# Mutating an antibody Fv against a PemK/MazF-like toxin

The target was a PemK-like, MazF-like toxin of a type II toxin-antitoxin system from Comamonadaceae.

Target sequence: MAGDIVWCHFPQLPGLAPGPKPRPALVLEVREVVSGRLRVLVAYGTSKKLTSLHAGEFVVGKADVGAFRLAGLQADTKFCLQDAVELDFDDTWFKPPAHRPFGENPKIGVLHASLMRKAASAWKAVHSARKVK

Starting Fv, numbered sequentially along each chain: VH: DVQLQESGPSLVKPSQTLSLTCSVTGDSIGSNYWSWIRKFPGNRLEYMGYVKFNGSASYNPSLKSRISITRDTSKNQYYLDLNSVTTEDTATYYCANILQDYWGQGTLVTVSA VL: DIVLTQSPATLSVTPGNSVSLSCRASQSKAKYVHWYQQKSHESPRLLIKATSKRSSGIPSRFSGSGSGTDFTLSINSVETEDFGMYFCQQATTGPLTFGGGTKLEIK

A model of the two together, with the target as the first chain:
């Protein structure tokens, strides 16, 4: 679902293979490629450089306890929508956190409705940058 | 489905700039990495670089002083410019989205006086 | 740069037999390899991603394994449509690099 936060072995640049350290990722869009096969557009989350925001970035922090808990985060997290990538929604890229006993669900939370405007603004900023040749 | 098609000259003279276009058709699904790969005579593949949907690019260091990869979202196209070519740049050039395994059919470019 | 060395350069096989293709990385930083097939006059096709995961639509006779610097593509019961070039690729560390290829041909 768009707005879900998932545990993701996001590709590390300049590489295009599953990253060694999983991280939170925000699902921006879900597409069905064939019946039962999904691709998801995801933006990675990082706990680094939280005060130097570029266009397309926003933070979910511990100061908003409700949103932070609903997102399933362990640390203040910046989501980087300018680096969104579409990945096959399978266990190549997405696995549950190791401490979860419930099998294969990589979902760790959802973006609180109160932050949806931040996400939309970040996404609009990415769209504005994308129109430049 | 996404389809990629290379276009451009098949013959380029040494010292000139090789310029290719990749036309992308089908739904844009948000993959961020639009790549150029070339295959030399003798079947050696070289990853040349990519451009992201936001316009930033990453290049193979062996080509960095000569290569430019750009895109035009209004035309749904991206481009390769390779400057100062020599006969060693003769290859089949592919555009590709390697995360989604979409490839163009390839275009042979010969560099010859 | 990470160099990927594929062996053998050419592998002749009778359809129905099984084969293994080798890819050795110059550094363990590669961590994963992808495997591509390229038939004559076609574009490359992804067979195996992240060392061992079959790409969508790839027959189960293809499998991948390996760790560290040594990686293997296995093809059980080779079919006539399997002949062509096979390349390994590391995509973990920039610049992305390909192996020199193994040609699989009919014996």

Every structure and effect on binding described here was computed by a prediction model, so each is an informed guess and none is a measurement.

## 1. Heavy-chain Tyr50Arg and light-chain Leu96Pro

Mutating heavy-chain tyrosine 50 to arginine and light-chain leucine 96 to proline gave a far poorer predicted binder than the starting design, which remained the incumbent. Tyr50, in CDR-H2, had grazed target Leu13 and Pro14, while Leu96, in CDR-L3, had rested against Pro14. The mutant could not be placed reliably on the target. A charge beside this nonpolar loop and a proline constraining CDR-L3 were both plausible liabilities, but their effects could not be separated.

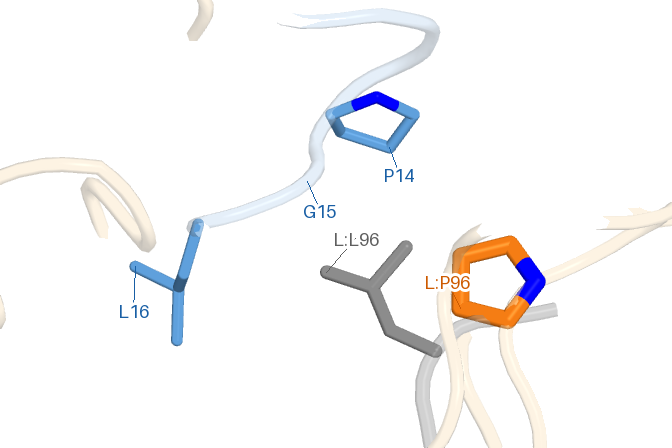
Light-chain Leu96Pro near target Pro14, Gly15 and Leu16, with the old side chain gray, the new one orange and target residues blue. Each close-up shows one of several predicted models, with close polar atoms joined by dashes; a bond that most other predictions lack is treated as absent in the text.

## 2. Light-chain Tyr32Leu

Light-chain tyrosine 32 to leucine was a predicted loss and was dropped. The CDR-L1 tyrosine had lightly touched target Ala17 and Pro18, whereas leucine reached only Ala17. Light-chain Leu96 picked up target Gly15, evidently without compensating. Aromatic rings sit well against proline, so even that marginal contact may have been useful.

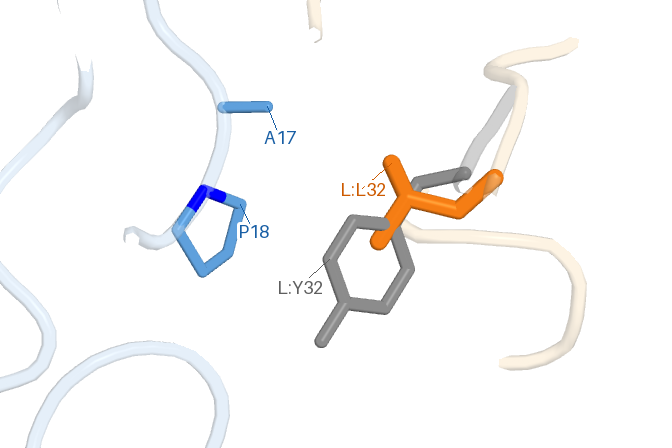
Light-chain Tyr32Leu beside target Ala17 and Pro18.

## 3. Heavy-chain Tyr33Ser

Changing heavy-chain tyrosine 33 to serine was predicted to diminish binding sharply, and the incumbent stood. This CDR-H1 ring had lain against target Leu13, and without it the model found no convincing arrangement of the complex. Serine presumably offered too little nonpolar surface to cover the leucine.

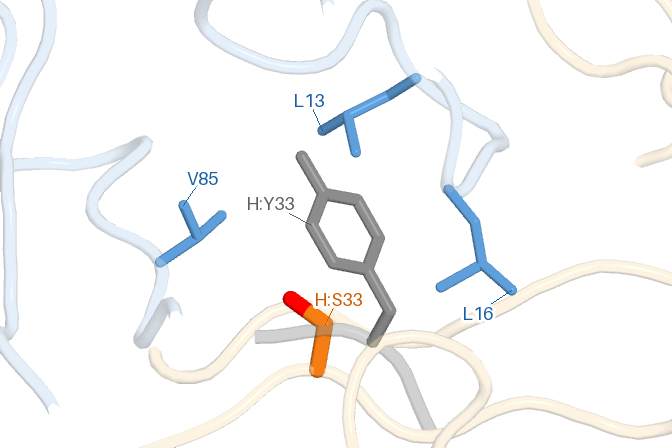
Heavy-chain Tyr33Ser with target Leu13, Leu16 and Val85.

## 4. Light-chain Ala91Tyr

With light-chain alanine 91 mutated to tyrosine, predicted affinity increased, and the mutant became the incumbent. The CDR-L3 alanine had only skimmed target Gly15, Leu16 and Ala17. Tyrosine settled against Leu16 and Ala17, and its main chain hydrogen-bonded to theirs.

Elsewhere, heavy-chain Tyr50 gained a hydrogen bond to the backbone of target Pro14, the backbone of heavy-chain Gln100 bonded to target Arg39, and light-chain Lys53 met target Thr92. The larger residue probably filled spare room beside the loop and helped seat the whole Fv.

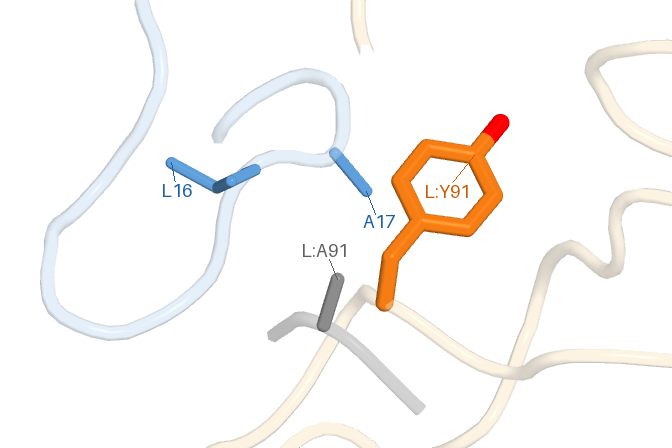
Light-chain Ala91Tyr next to target Leu16 and Ala17.

## 5. Heavy-chain Tyr33Ile

The mutant carrying heavy-chain tyrosine 33 to isoleucine ranked lower and was not kept. In the incumbent, the tyrosine spanned target Leu13, Leu16 and Val85; isoleucine held Leu13 and Val85 but missed Leu16. Heavy-chain Asn32 lost its hydrogen bonds to the backbone of target Ala84 and Glu86, and heavy-chain Tyr50 lost its bond to Pro14, although heavy-chain Asn54 gained one to the backbone of target Gln82. Hydrophobicity alone seemed insufficient without the ring's reach.

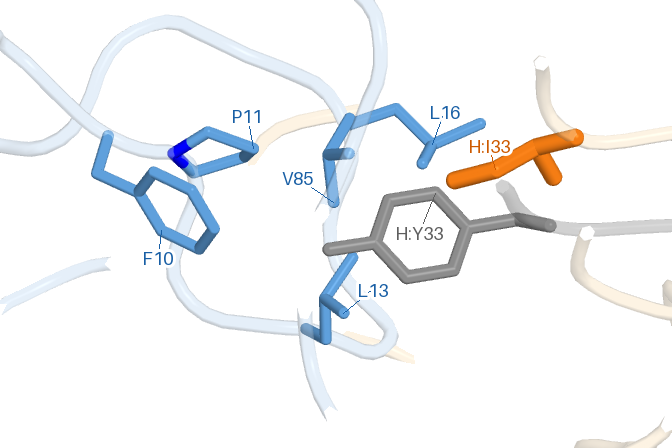
Heavy-chain Tyr33Ile among target Phe10, Pro11, Leu13, Leu16 and Val85.

## 6. Heavy-chain Gly30Ala and Phe53Val

Heavy-chain glycine 30 to alanine, together with heavy-chain phenylalanine 53 to valine, produced a predicted gain, and both were carried forward. Gly30, in CDR-H1, had made no stable contact, whereas the alanine's backbone hydrogen-bonded to target His127. In CDR-H2, Phe53 had leaned on target Gln82, Asp83, Ala84 and Arg130; valine kept Ala84 and reached Trp123.

Heavy-chain Tyr33 now also touched Ala84 and bonded to the backbone of Asp83. Heavy-chain Asn32 exchanged its bonds to the target backbone for one to the Glu86 side chain, and heavy-chain Lys52 left target Leu13. A smaller residue at 53 may have let these loops settle closer, or alanine may have steadied CDR-H1, but neither mutation was tested alone.

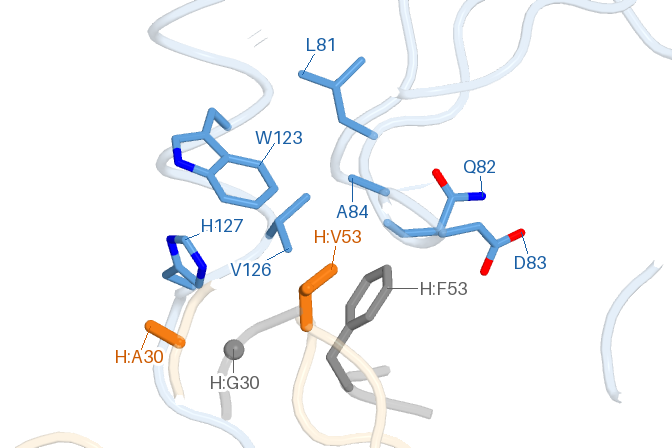
Heavy-chain Gly30Ala and Phe53Val with target Leu81 to Ala84, Trp123, Val126 and His127.

## 7. Heavy-chain Tyr50Arg and Ser58Asn

Predicted affinity decreased steeply when heavy-chain tyrosine 50 went to arginine and heavy-chain serine 58 to asparagine, so both were discarded. Arginine preserved the contact and backbone hydrogen bond with target Pro14 but gave up Leu16. Asparagine, like the CDR-H2 serine before it, merely brushed Pro14.

Heavy-chain Tyr33 also came away from target Leu16, Ala84 and Val85, while heavy-chain Leu99 gained target Leu87. I would suspect the arginine of unsettling this nonpolar cluster, though it never appeared without a second mutation.

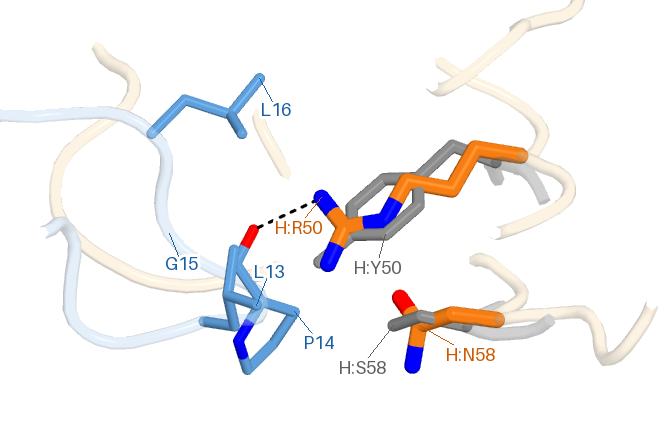
Heavy-chain Tyr50Arg and Ser58Asn along target Leu13, Pro14, Gly15 and Leu16.

## 8. Heavy-chain Ser31Gly and light-chain Lys53Ser

Combining heavy-chain serine 31 to glycine with light-chain lysine 53 to serine made a much poorer predicted binder, leaving the incumbent in place. Ser31, in CDR-H1, had made glancing contact with target Glu29, Leu41, Glu86 and Trp123. Lys53, in CDR-L2, had formed a salt bridge with target Asp91 and a hydrogen bond with Thr92. No trustworthy binding mode emerged for the mutant. Removing a positive charge from that acidic loop could explain the result, as could added flexibility from glycine.

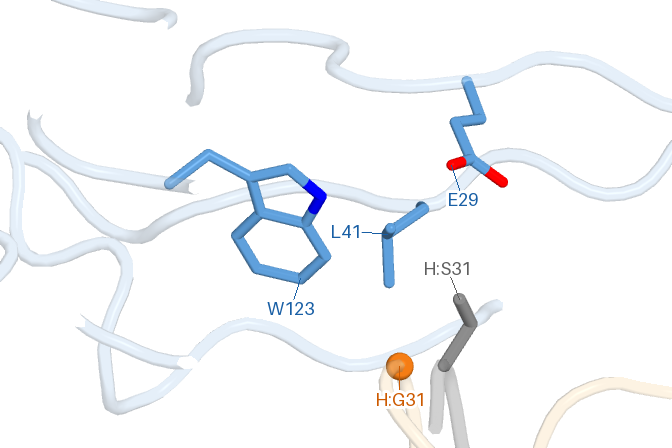
Heavy-chain Ser31Gly near target Glu29, Leu41 and Trp123.

## 9. Heavy-chain Tyr33Thr

Heavy-chain tyrosine 33 to threonine brought a large predicted loss and was set aside. Tyrosine had covered target Leu13, Leu16, Ala84 and Val85 while hydrogen-bonding to the backbone of Asp83 and Ala84. Threonine kept only faint contact with Leu13, Ala84 and Val85.

Heavy-chain Tyr47, Tyr50 and Leu99 found new contacts with target Pro14, Leu13 and Leu87, respectively. However, Tyr50 lost Leu16 and its bond to Pro14, and light-chain Tyr32 lost target Pro18. As with serine, a hydroxyl on a short side chain apparently could not replace one carried on a ring.

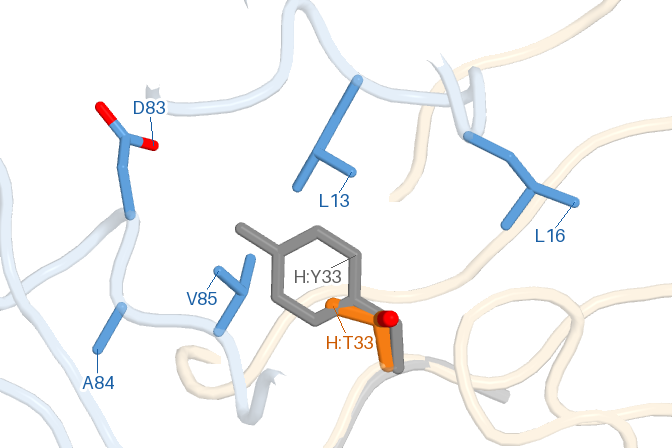
Heavy-chain Tyr33Thr with target Leu13, Leu16, Asp83, Ala84 and Val85.

## 10. Heavy-chain Ser56Gly

Mutating heavy-chain serine 56 to glycine left predicted binding essentially unchanged, and the incumbent kept its serine. Neither residue engaged the target consistently, so this CDR-H2 position probably lay outside the working interface.

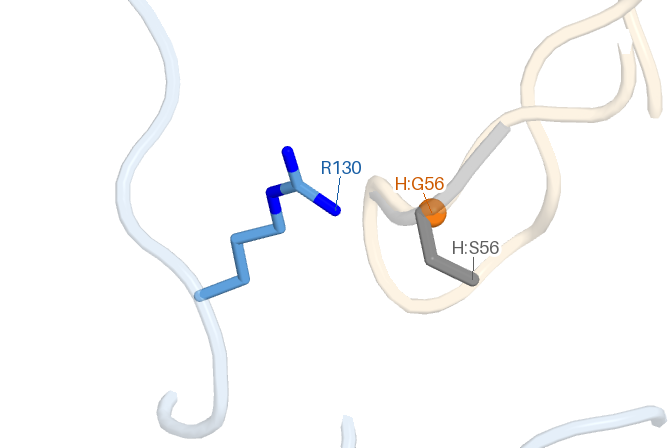
Heavy-chain Ser56Gly and target Arg130.

## 11. Heavy-chain Gln100Arg

The mutant with heavy-chain glutamine 100 changed to arginine ranked far lower and was rejected. The CDR-H3 glutamine had lain along target Arg39 and hydrogen-bonded to the backbone of Glu86. Arginine retained both interactions, touched Leu87 and added salt bridges to Glu86 and Asp88.

It also put a positive charge close to Arg39. Meanwhile, light-chain Lys49, a framework residue, lost its own salt bridge to Asp88, and heavy-chain Tyr33 lost target Ala84. Repulsion and competition for Asp88 likely outweighed the new ion pairs.

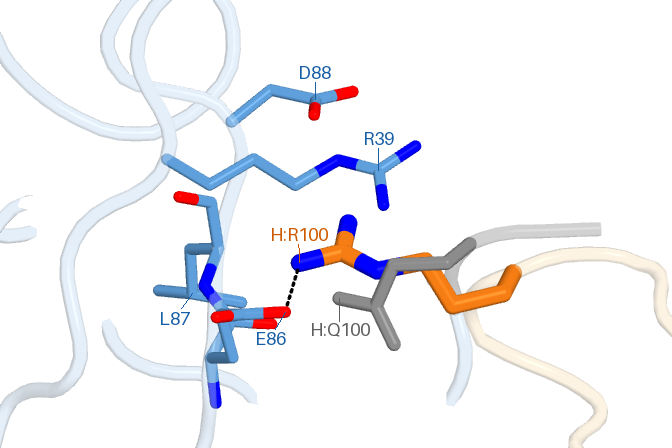
Heavy-chain Gln100Arg among target Arg39, Glu86, Leu87 and Asp88.

## 12. Heavy-chain Ser58Tyr

Heavy-chain serine 58 to tyrosine was predicted to boost binding, and this mutant took over as the incumbent. Serine had scarcely reached target Pro14, whereas tyrosine lay against it, with no other contacts changing. The benefit probably came from burying more of the proline under an aromatic face, which the asparagine tried earlier could not offer.

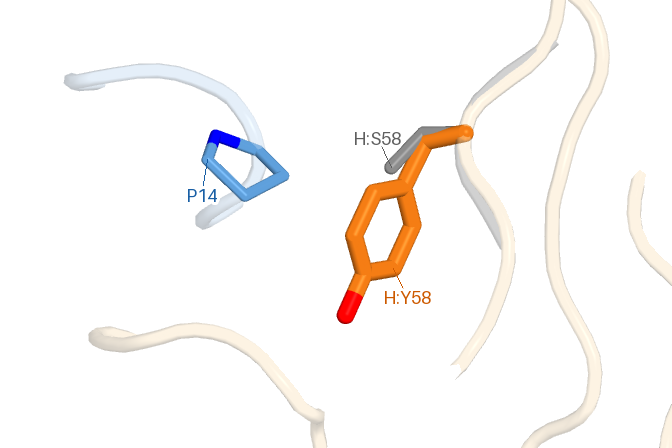
Heavy-chain Ser58Tyr beside target Pro14.

## 13. Heavy-chain Ser31Asn

With heavy-chain serine 31 changed to asparagine, the mutant ranked about level with the incumbent and was not adopted. Both residues contacted target Leu41, and asparagine added a hydrogen bond to Glu29. Heavy-chain Asp27 also no longer sat close to the like-charged target Glu86. Both changes looked favorable, so the contacts did not explain the flat result.

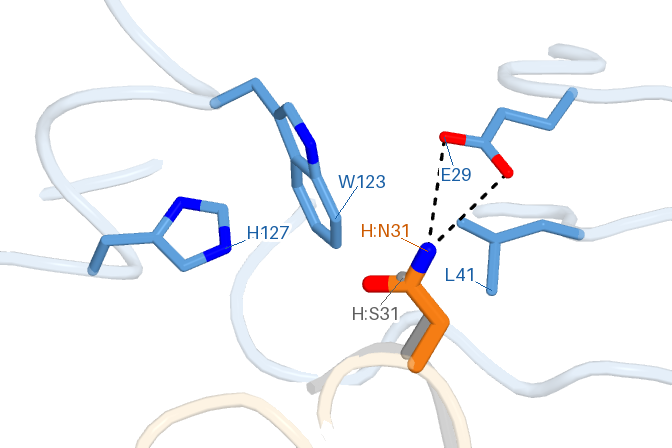
Heavy-chain Ser31Asn with target Glu29, Leu41, Trp123 and His127.

## 14. Heavy-chain Tyr33Phe and Tyr50Asn

Pairing heavy-chain tyrosine 33 to phenylalanine with heavy-chain tyrosine 50 to asparagine greatly decreased predicted affinity, and the incumbent stayed. Phenylalanine held target Leu13 and Leu16 but lost Ala84, Val85 and the hydrogen bonds to the Asp83 and Ala84 backbone. Asn50 made no lasting contact, where tyrosine had engaged target Pro14 and Leu16.

Light-chain Tyr32 also lost target Pro18, and light-chain Lys49 came near the positively charged target Arg37. The missing hydroxyl at 33 and the missing ring at 50 could each have contributed.

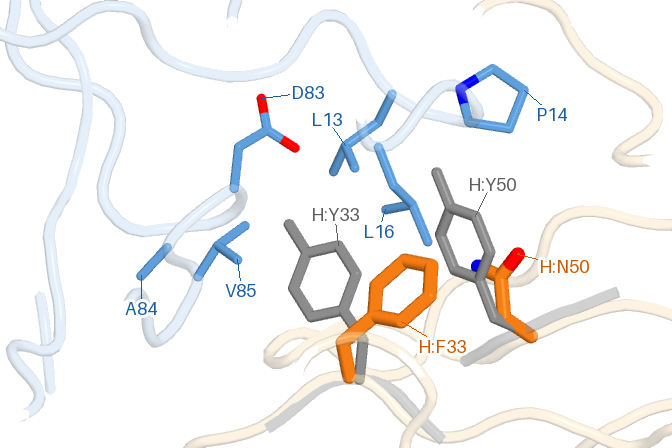
Heavy-chain Tyr33Phe and Tyr50Asn with target Leu13, Pro14, Leu16, Asp83, Ala84 and Val85.

## The final design and what the target wants

Mutant 12 was the best overall, a far better predicted binder than the start, with a confidently modelled interface. It carried light-chain alanine 91 to tyrosine and, in the heavy chain, glycine 30 to alanine, phenylalanine 53 to valine and serine 58 to tyrosine.

Final Fv: VH: DVQLQESGPSLVKPSQTLSLTCSVTGDSIASNYWSWIRKFPGNRLEYMGYVKVNGSAYYNPSLKSRISITRDTSKNQYYLDLNSVTTEDTATYYCANILQDYWGQGTLVTVSA VL: DIVLTQSPATLSVTPGNSVSLSCRASQSKAKYVHWYQQKSHESPRLLIKATSKRSSGIPSRFSGSGSGTDFTLSINSVETEDFGMYFCQQYTTGPLTFGGGTKLEIK

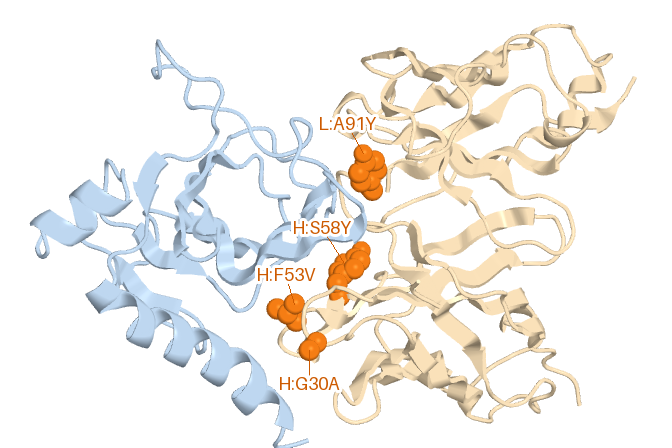
The final complex, with the target pale blue, the binder pale orange and side chains that differ from the start as orange spheres.

Above all, the predictions favored aromatic cover for the target loop from Leu13 to Pro18. Heavy-chain Tyr50 and Tyr58 met Pro14, light-chain Tyr91 met Leu16 and Ala17, and light-chain Tyr32 met Pro18, with heavy-chain Ile98 and Leu99 adding aliphatic contact at Leu16. Heavy-chain Tyr33 joined this loop to target Asp83 through Val85, apparently using both ring and hydroxyl, and every mutant replacing it ranked lower. Compact heavy-chain Val53 was favored near target Ala84 and Trp123, though only in company with Ala30.

Around that core, the preferred models paired heavy-chain Lys52 with target Asp83, light-chain Lys49 with Asp88, light-chain Lys53 with Asp91 and heavy-chain Asp27 with Arg31. Target Arg39 took neutral hydrogen-bonding partners, heavy-chain Gln100 and Tyr102. The predictions argued against shrinking the tyrosines around the nonpolar loop, placing a positive charge beside Arg39 and, less certainly, putting arginine at heavy-chain 50 or removing light-chain Lys53.